Tuning a nanobody against a Halobacteroidaceae phosphoesterase

The target is a phosphoesterase from Halobacteroidaceae, possibly one domain of a larger protein. The binding site spans a helical patch, several strands and nearby loops.

Target sequence: MKLAIFSDSHGYGDRIKQVVESLSDIDYILYAGDVLKDLDAINVPKGVELVAVKGNCDYRTEYPEDRVINIDESKIFLTHGHKYNIKRGLDRLYYKARELDSNIVIFGHTHCRCAIEEDGILFFNPGSISIPRDGKKASYGLVEINNSIIKYKHIDFA

Starting nanobody: QVQLVESGGGLVQAGGSLRLSCAASGFTISSSAMYWYRQAPGKEREWVAAIYSPGGRTRYADSVKGRFTISRDNAKNTVYLQMNSLKPEDTAVYYCNVRRSLSGGEMEAYWGQGTQVTVSA

Predicted starting complex, target first:
């Protein structure tokens, strides 16, 4: 299973569209919020599932704050992260992931890339596809789940 | 080479007790979270218990909370699952699990072969 992961596009939905059109053989698109309206630009390929949560800038939406999805042996916790005070660290996400028995946590909000493994739990922030705040290029994430192996990386948007 | 070997399963009457063991080799359990899962016939594998590192905090599925206790002996590199007040619905193959980093942005889950627990009415 291949997952394309985006966050914090803040009016640059065309960048997500561009990346999705360039990718082949993806099964999921995950969006960690800010701003859900940007998803209107995307033509979701047939057979691809879009999973999204709202961020702190998203209003009047039926999208939830948090999602849990199961893919093979993995349980993925998707959240924007703002309700877990993520700008001050990962502690609240870590305890929530343990409560949920999730082994993959996807979040956004900080506009900074993150890939940290703790207690067999992957904490992954794709960075911002539009306005990064970590001194790096705009980015997105790729996560591949194949049997018992999880592969993950950040991809520069260019 | 990472290996996990479960033992201690068997046939027990409802209300009875069993203690499962998971002997680990190829890594040191004190630095890793260790998990128990189970799979009943025709069902998906489900999480049962976890013991985290450091500090040894534990968590349990609601269905076993108060009846099962996960523990570890770091000197023996072994994880245990003490199962008390067993019920027929606890009948399953029980698996020990660890998830470990491979280099270069990769994680792998390792499983034992499992040990059968059968709880008769």
């Amino acid at each position: 299973m291949k997952l394309a992961i985006f966050s914090d596009s803040h009016g640059y939905g065309d960048r997500i569209k561009q990346v999705v059109e360039s990718l082949s053989d993806i099964d999921y698109i995950l969006y960690a919020g800010d701003v859900l309206k940007d998803l209107d630009a995307i033509n979701v390929p047939k057979g691809v599932e879009l999973v999204a949560v709202k961020g702190n800038c998203d209003y009047r939406t039926e999208y939830p704050e948090d999602r849990v999805i199961n893919i093979d042996e993995s349980k993925i916790f998707l959240t924007h992260g703002h309700k877990y005070n993520i700008k001050r660290g990962l502690d609240r996400l870590y305890y929530k992931a343990r409560e949920l028995d999730s082994n993959i946590v996807i979040f956004g909000h900080t506009h900074c890339r993150c890939a940290i493994e703790e207690d067999g739990i992957l904490f992954f922030n794709p960075g911002s596809i539009s306005i990064p705040r970590d001194g790096k290029k705009a980015s997105y994430g790729l996560v591949e789940i194949n049997n018992s192996i999880i592969k993950y990386k950040h991809i520069d948007f260019a | 080479q990472v290996q996990l070997v479960e033992s201690g399963g068997g046939l027990v009457q409802a209300g009875g007790s069993l203690r499962l063991s998971c002997a680990a080799s190829g890594f040191t359990i004190s630095s890793s979270a260790m998990y128990w899962y189970r799979q009943a016939p025709g069902k998906e594998r489900e999480w049962v218990a976890a013991i985290y590192s450091p500090g040894g905090r534990t968590r349990y599925a609601d269905s076993v909370k108060g009846r099962f206790t996960i523990s570890r002996d770091n000197a023996k590199n072994t994880v245990y699952l003490q199962m008390n007040s067993l019920k027929p619905e606890d009948t399953a193959v029980y698996y020990c699990n660890v998830r470990r980093s491979l280099s270069g942005g990769e994680m792998e889950a390792y499983w034992g072969q499992g040990t059968q627990v059968t709880v008769s009415a």

Numbering runs sequentially along each chain, without an antibody scheme. The nanobody's CDR1 and CDR2 loops face target Arg98 and Asp119, while CDR3 pairs its backbone with target Ser148, Ile150 and Tyr152. Every structure and binding effect here, however plausible, is computed rather than measured. Each variant is compared with the parent sequence, the best design up to that point.

Problem: Binder Ser101 hydrogen-bonds to target Glu117, and binder Gly105 pairs with the backbone of target Tyr152. What does S101N+G105L do?

Solution: Predicted binding is far weaker, and the nanobody finds no reliable placement. Either larger side chain may disturb CDR3.

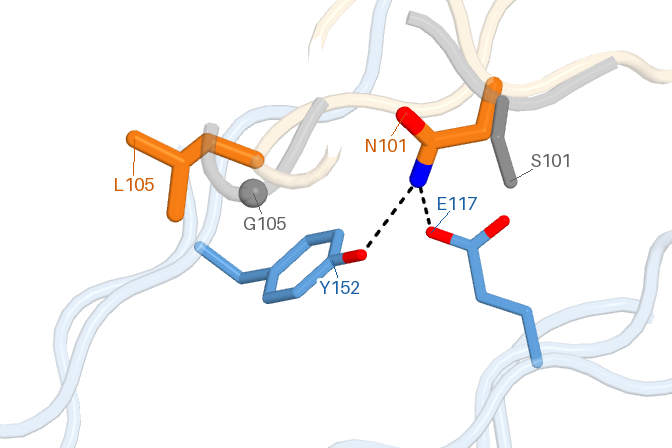
S101N+G105L near target Glu117 and Tyr152, with old side chains gray, new ones orange and target residues blue. Dashes in these pictures mark polar contacts in a single prediction; the discussion ignores those that don't recur across predictions.

Problem: Binder Gly105 and Ala109 make backbone hydrogen bonds to target Tyr152 and Ser148, respectively. How does G105A+A109K fare?

Solution: The pair is predicted to be very harmful, leaving the binding mode uncertain. Both mutations sit where the backbones pair, so either could upset that alignment.

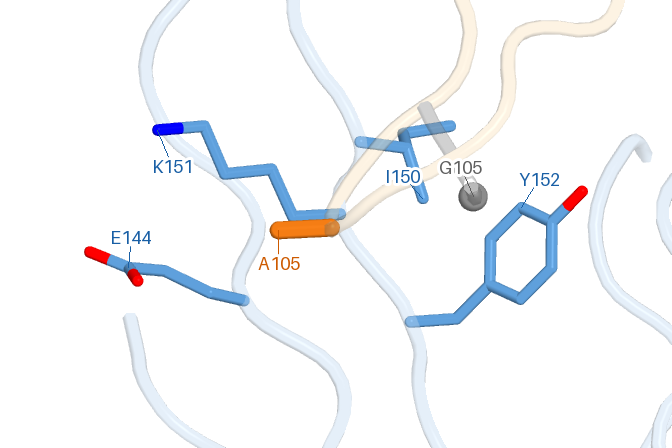
G105A, overlaid on the parent's pose, near target Ile150, Lys151 and Tyr152.

Problem: What if S101K+G105S replaces the binder residues that hydrogen-bond to target Glu117 and Tyr152?

Solution: Predicted affinity decreases. Binder Ser105 keeps the backbone bond and touches Tyr152, but Lys101 only rests against Glu117, with no salt bridge. Losing serine's hydrogen bond or glycine's flexibility may be the cost.

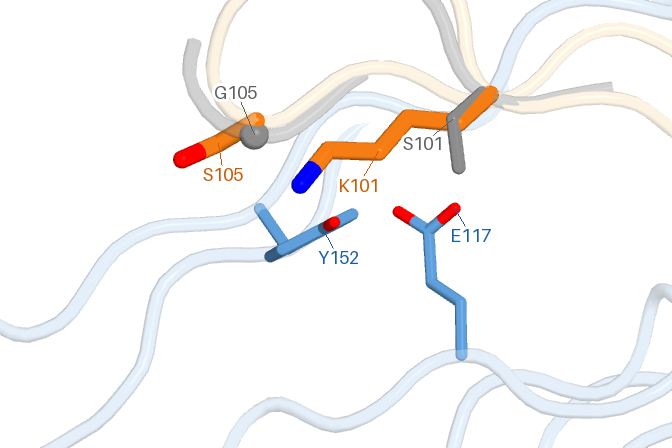
S101K+G105S beside target Glu117 and Tyr152.

Problem: Binder Met34 has no steady target contact, while Glu106 lies against target Ile149 and Lys151. What comes of M34I+E106I?

Solution: Predicted binding is stronger, and this becomes the parent sequence. Binder Ile106 touches Lys151, and Ile34 stays off the interface. Branched isoleucine favors an extended backbone, which may suit strand pairing, though neither mutation is tested alone.

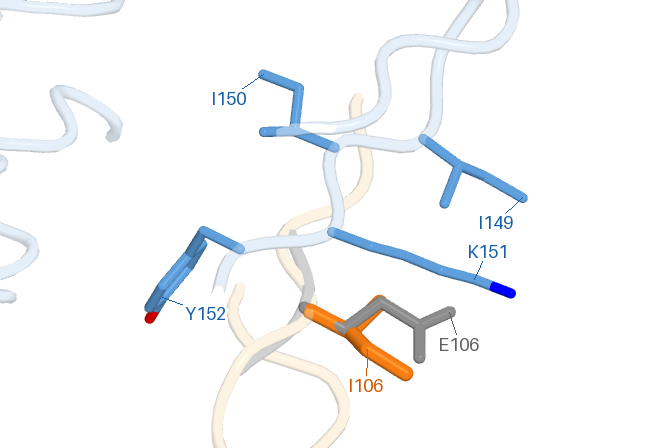
E106I near target Ile149, Ile150, Lys151 and Tyr152.

Problem: Binder Ala33 sits against target Asp119, and binder Glu108 against target Ile149. What is the effect of A33D+E108A?

Solution: The modelled interface deteriorates sharply, with no trustworthy pose. A likely cause is repulsion between the new aspartate and Asp119.

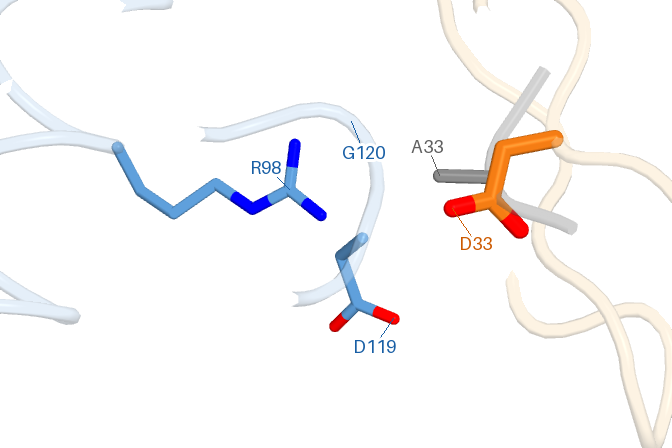
A33D near target Arg98, Asp119 and Gly120.

Problem: Binder Ser53 hydrogen-bonds to target Asp119, and Glu108 still touches target Ile149. How does S53N+E108A compare?

Solution: Predicted affinity increases, and both mutations are carried forward. Binder Asn53 only grazes Asp119, Ala108 grazes target Ser148 and Ile149, and Ser101 loses its bond to Glu117. These thinner contacts do not explain the gain, but E108A's presence here points to A33D as the previous variant's trouble.

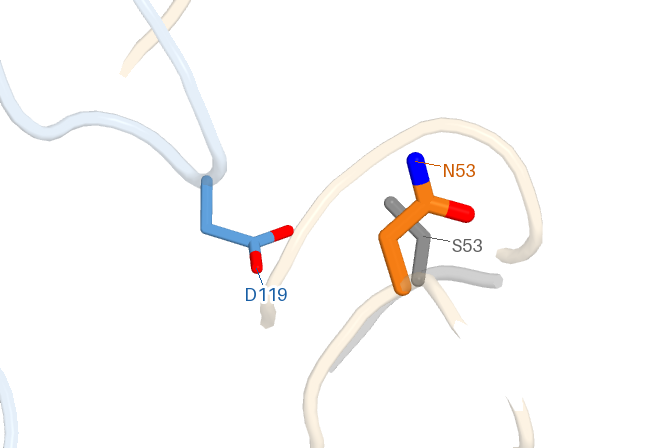
S53N beside target Asp119.

Problem: Binder Ser101 now just brushes target Glu117, as Ala108 does target Ser148 and Ile149. What happens with S101H+A108L?

Solution: Predicted affinity is lower. Binder His101 meets Glu117 and hydrogen-bonds to target Tyr152, and Leu108 settles against Ser148 and Ile149. However, binder Ile106 leaves target Lys151, suggesting that the new contacts shift the loop.

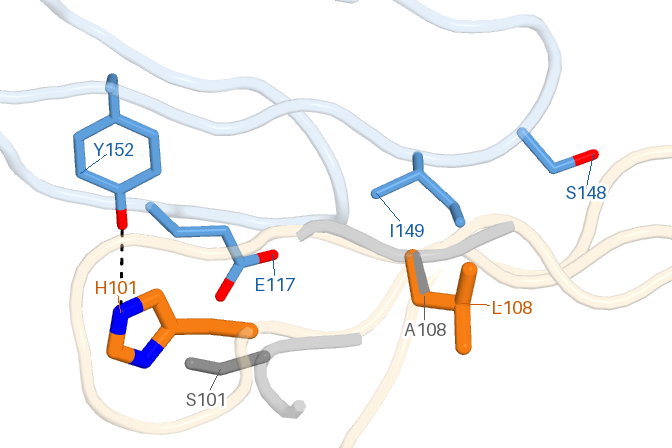
S101H+A108L with target Glu117, Ser148, Ile149 and Tyr152.

Problem: With binder Ala33 against target Asp119 and Ser101 near target Glu117, what does A33L+S101R bring?

Solution: Predicted binding is much weaker, and no dependable pose emerges. Arginine complements glutamate in charge, but either position may lack room for a larger residue.

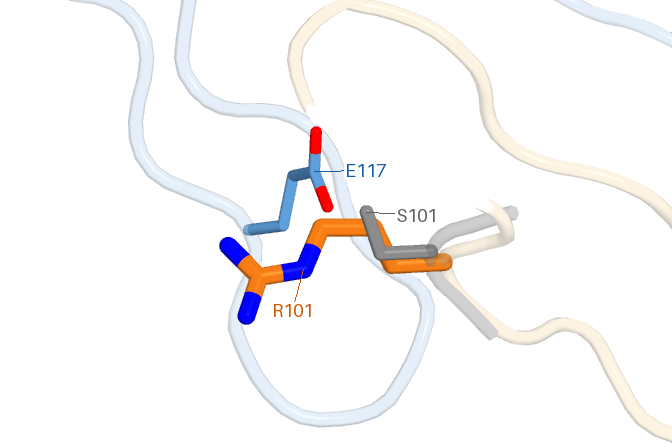
S101R near target Glu117.

Problem: Binder Tyr52 lies against target Arg98 and Asp119, and binder Arg59 against Arg98. What if Y52R+R59Y swaps them?

Solution: The swap is predicted to be harmless, with no clear gain, so the parent stays. Binder Arg52 forms salt bridges with target Glu118 and Asp119 and touches Tyr94. Binder Tyr59 barely reaches Tyr94 and Arg98, while Trp47 picks up Arg98. The new charge pairs may simply offset lost packing.

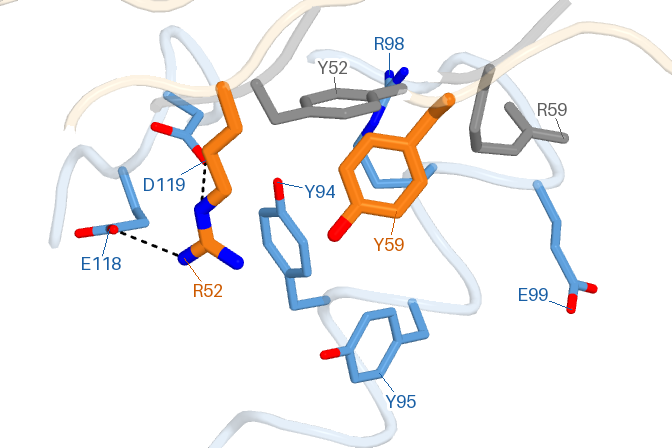
Y52R+R59Y among target Tyr94, Arg98, Glu118 and Asp119.

Problem: Binder Tyr52 spans target Arg98 and Asp119, while Ala108 skims target Ser148 and Ile149. How does Y52D+A108G do?

Solution: Predicted affinity falls steeply. Binder Asp52 makes a salt bridge with Arg98 but gives up Asp119, and binder Arg99 loses a hydrogen bond to the backbone of target Gly120. The acid may sit poorly near Asp119, or Gly108, still in faint contact, may loosen CDR3.

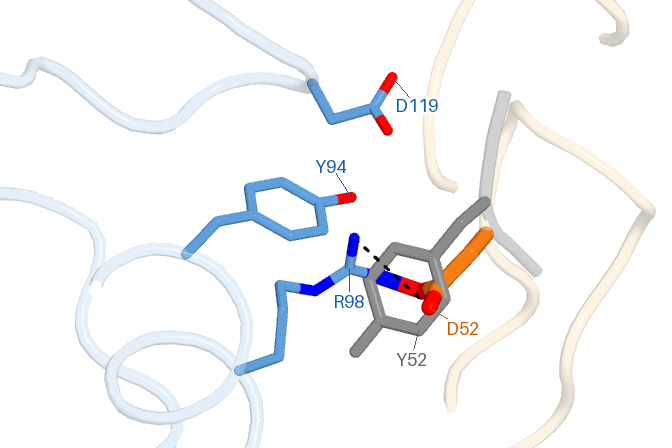
Y52D near target Tyr94, Arg98 and Asp119.

Problem: What does Y52W+G105F do at binder Tyr52, beside target Arg98 and Asp119, and Gly105, paired with target Tyr152?

Solution: The modelled interface deteriorates greatly. Both positions keep their contacts, and Phe105 adds packing against Tyr152. Yet binder Arg59 leaves Arg98 and binder Arg99 loses its bond to target Gly120, so the larger rings may displace the nanobody.

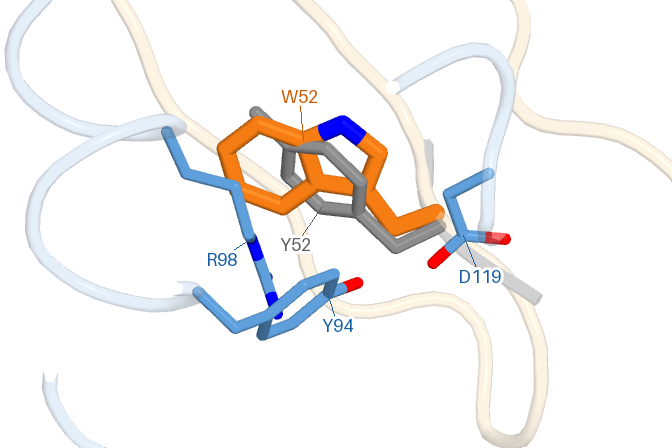
Y52W near target Tyr94, Arg98 and Asp119.

Problem: Binder Arg99 touches target Asn103 and hydrogen-bonds to the Gly120 backbone, while Gly105 pairs with target Tyr152. What follows from R99K+G105Y?

Solution: Predicted binding is far weaker. Binder Lys99 retains the packing but not the hydrogen bond, and Tyr105 keeps the backbone pairing while leaning on Tyr152. Arginine's broad hydrogen-bonding tip may matter, as may the loss of glycine.

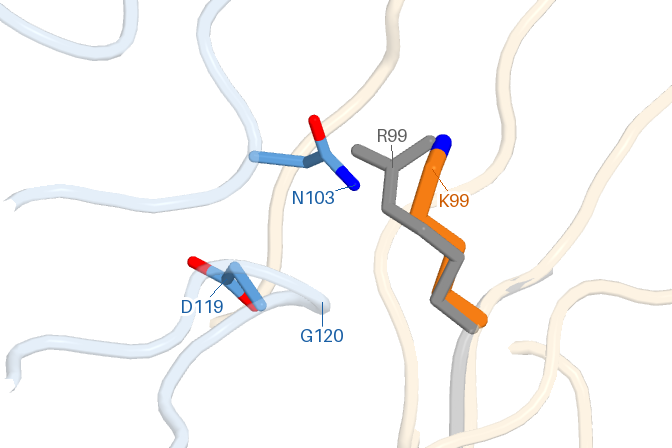
R99K beside target Asn103, Asp119 and Gly120.

Problem: Binder Arg59 rests on target Arg98, and Ala108 lightly touches target Ser148 and Ile149. What about R59D+A108I?

Solution: Predicted affinity is about the same, and the parent is kept. Binder Asp59 forms a salt bridge with Arg98, while Ile108 remains peripheral. An exposed charge pair may earn little because water competes for both partners.

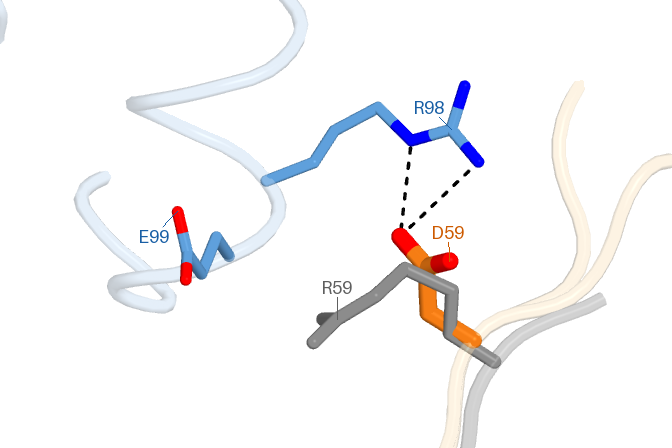
R59D near target Arg98 and Glu99.

Problem: Binder Asn53 grazes target Asp119, and Arg99 engages target Asn103 and Gly120. How does N53I+R99S turn out?

Solution: The pair is predicted to be harmful. Binder Ile53 still grazes Asp119, but Ser99 keeps only packing against Gly120, and binder Trp111 loses its hydrogen bond to target Glu73. Serine is probably too short to stand in for arginine.

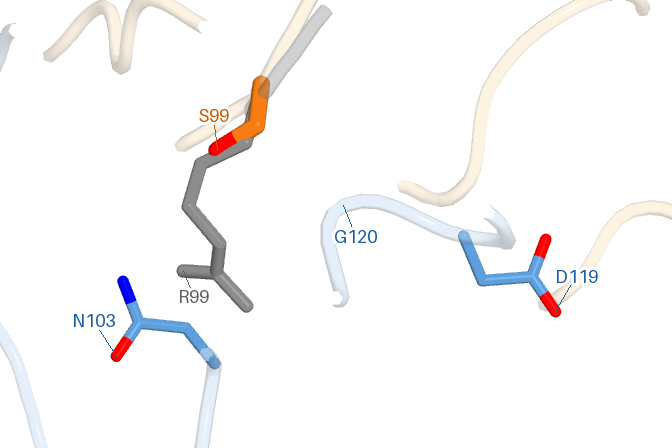
R99S near target Asn103, Asp119 and Gly120.

Problem: Binder Arg99 and Gly105 hydrogen-bond to the backbones of target Gly120 and Tyr152, respectively. What does R99V+G105I change?

Solution: Predicted affinity is much lower, and the placement becomes uncertain. Valine cannot supply arginine's side-chain hydrogen bond, and isoleucine may restrict a backbone that needs glycine's freedom.

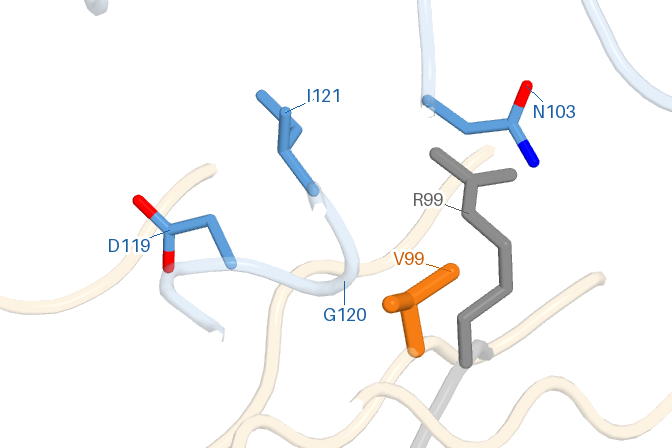
R99V, overlaid on the parent's pose, near target Asn103, Asp119, Gly120 and Ile121.

Problem: Binder Tyr52 contacts target Arg98 and Asp119, and Ala108 brushes target Ser148 and Ile149. What results from Y52F+A108G?

Solution: Predicted binding is much weaker. Binder Phe52 keeps Arg98 but loses Asp119, while Gly108 stays in light contact. Binder Arg59 and Arg99 lose their packing on Arg98 and bond to target Gly120, respectively. Tyrosine's hydroxyl may matter, but A108G, shared with the Y52D variant, could equally be responsible.

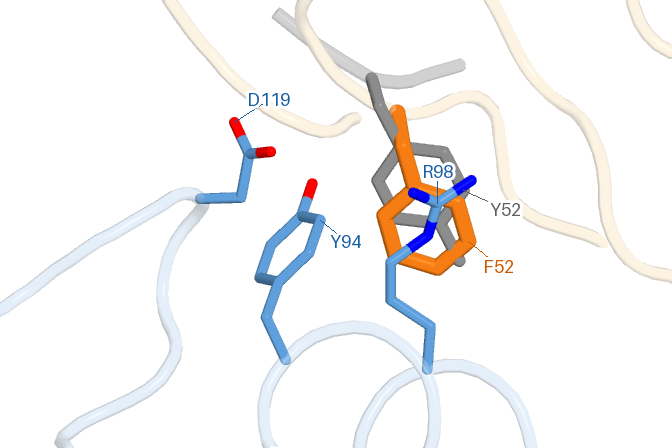
Y52F near target Tyr94, Arg98 and Asp119.

Problem: Binder Pro54, in CDR2, makes no steady contact with the target. What does P54K do?

Solution: The modelled interface improves, and the mutation is kept. Binder Lys54 forms a salt bridge with target Asp91, packs against Tyr94 and Glu118, and makes backbone hydrogen bonds with Tyr94, Arg98 and Asp119. Binder Gly56 gains a backbone bond to Arg98 too. Lysine offers reach and a complementary charge, and removing proline frees a backbone NH, so both changes plausibly contribute.

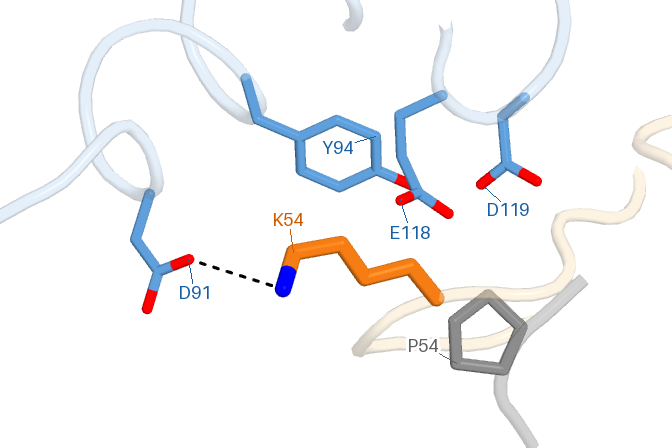
P54K with target Asp91, Tyr94, Glu118 and Asp119.

The best design overall carries M34I+S53N+P54K+E106I+E108A. Its predicted binding is far stronger than the starting nanobody's, and its interface is modelled with confidence.

Final nanobody: QVQLVESGGGLVQAGGSLRLSCAASGFTISSSAIYWYRQAPGKEREWVAAIYNKGGRTRYADSVKGRFTISRDNAKNTVYLQMNSLKPEDTAVYYCNVRRSLSGGIMAAYWGQGTQVTVSA

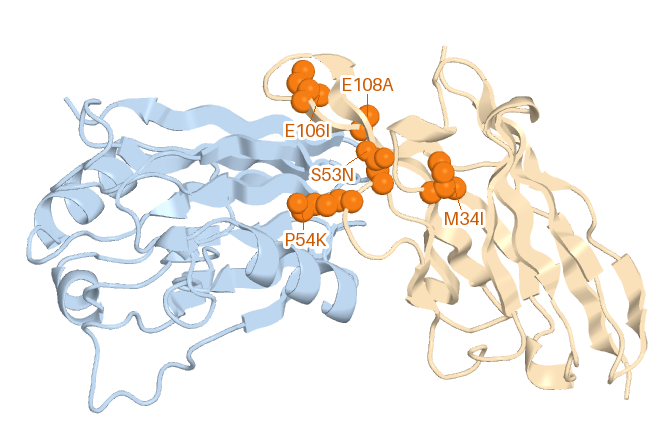
The final complex, with the target pale blue, the binder pale orange and side chains that differ from the start as orange spheres.

Around target Asp91, Tyr94, Arg98 and Asp119, the predictions favor lysine at binder position 54, the only mutation tested alone. They also favor a small Ala33 and a long, polar-tipped residue at 52, either tyrosine or arginine alongside Tyr59. Position 59 tolerates quite different side chains. Binder Tyr35 hydrogen-bonds to the Asp119 backbone, and framework Tyr37, Trp47 and Trp111 engage target Asp101 and Glu73.

In CDR3, the predictions favor Arg99 against target Gly120, a small Ser101 beside target Glu117, and backbone pairing through Gly105, Met107 and Ala109. The untested Met107 also packs against target Glu117, Gly120, Leu122 and Ile150. Isoleucine at 106 and alanine at 108 are favored as part of their respective pairs.

The predictions argue against enlarging binder positions 33, 101 or 105, replacing Arg99, placing an acid at 33 or 52, or using glycine at 108. These warnings all come from paired mutations, so individual blame is uncertain. Added contacts are not enough in themselves: the modelled interface often deteriorates when they come at the expense of existing ones.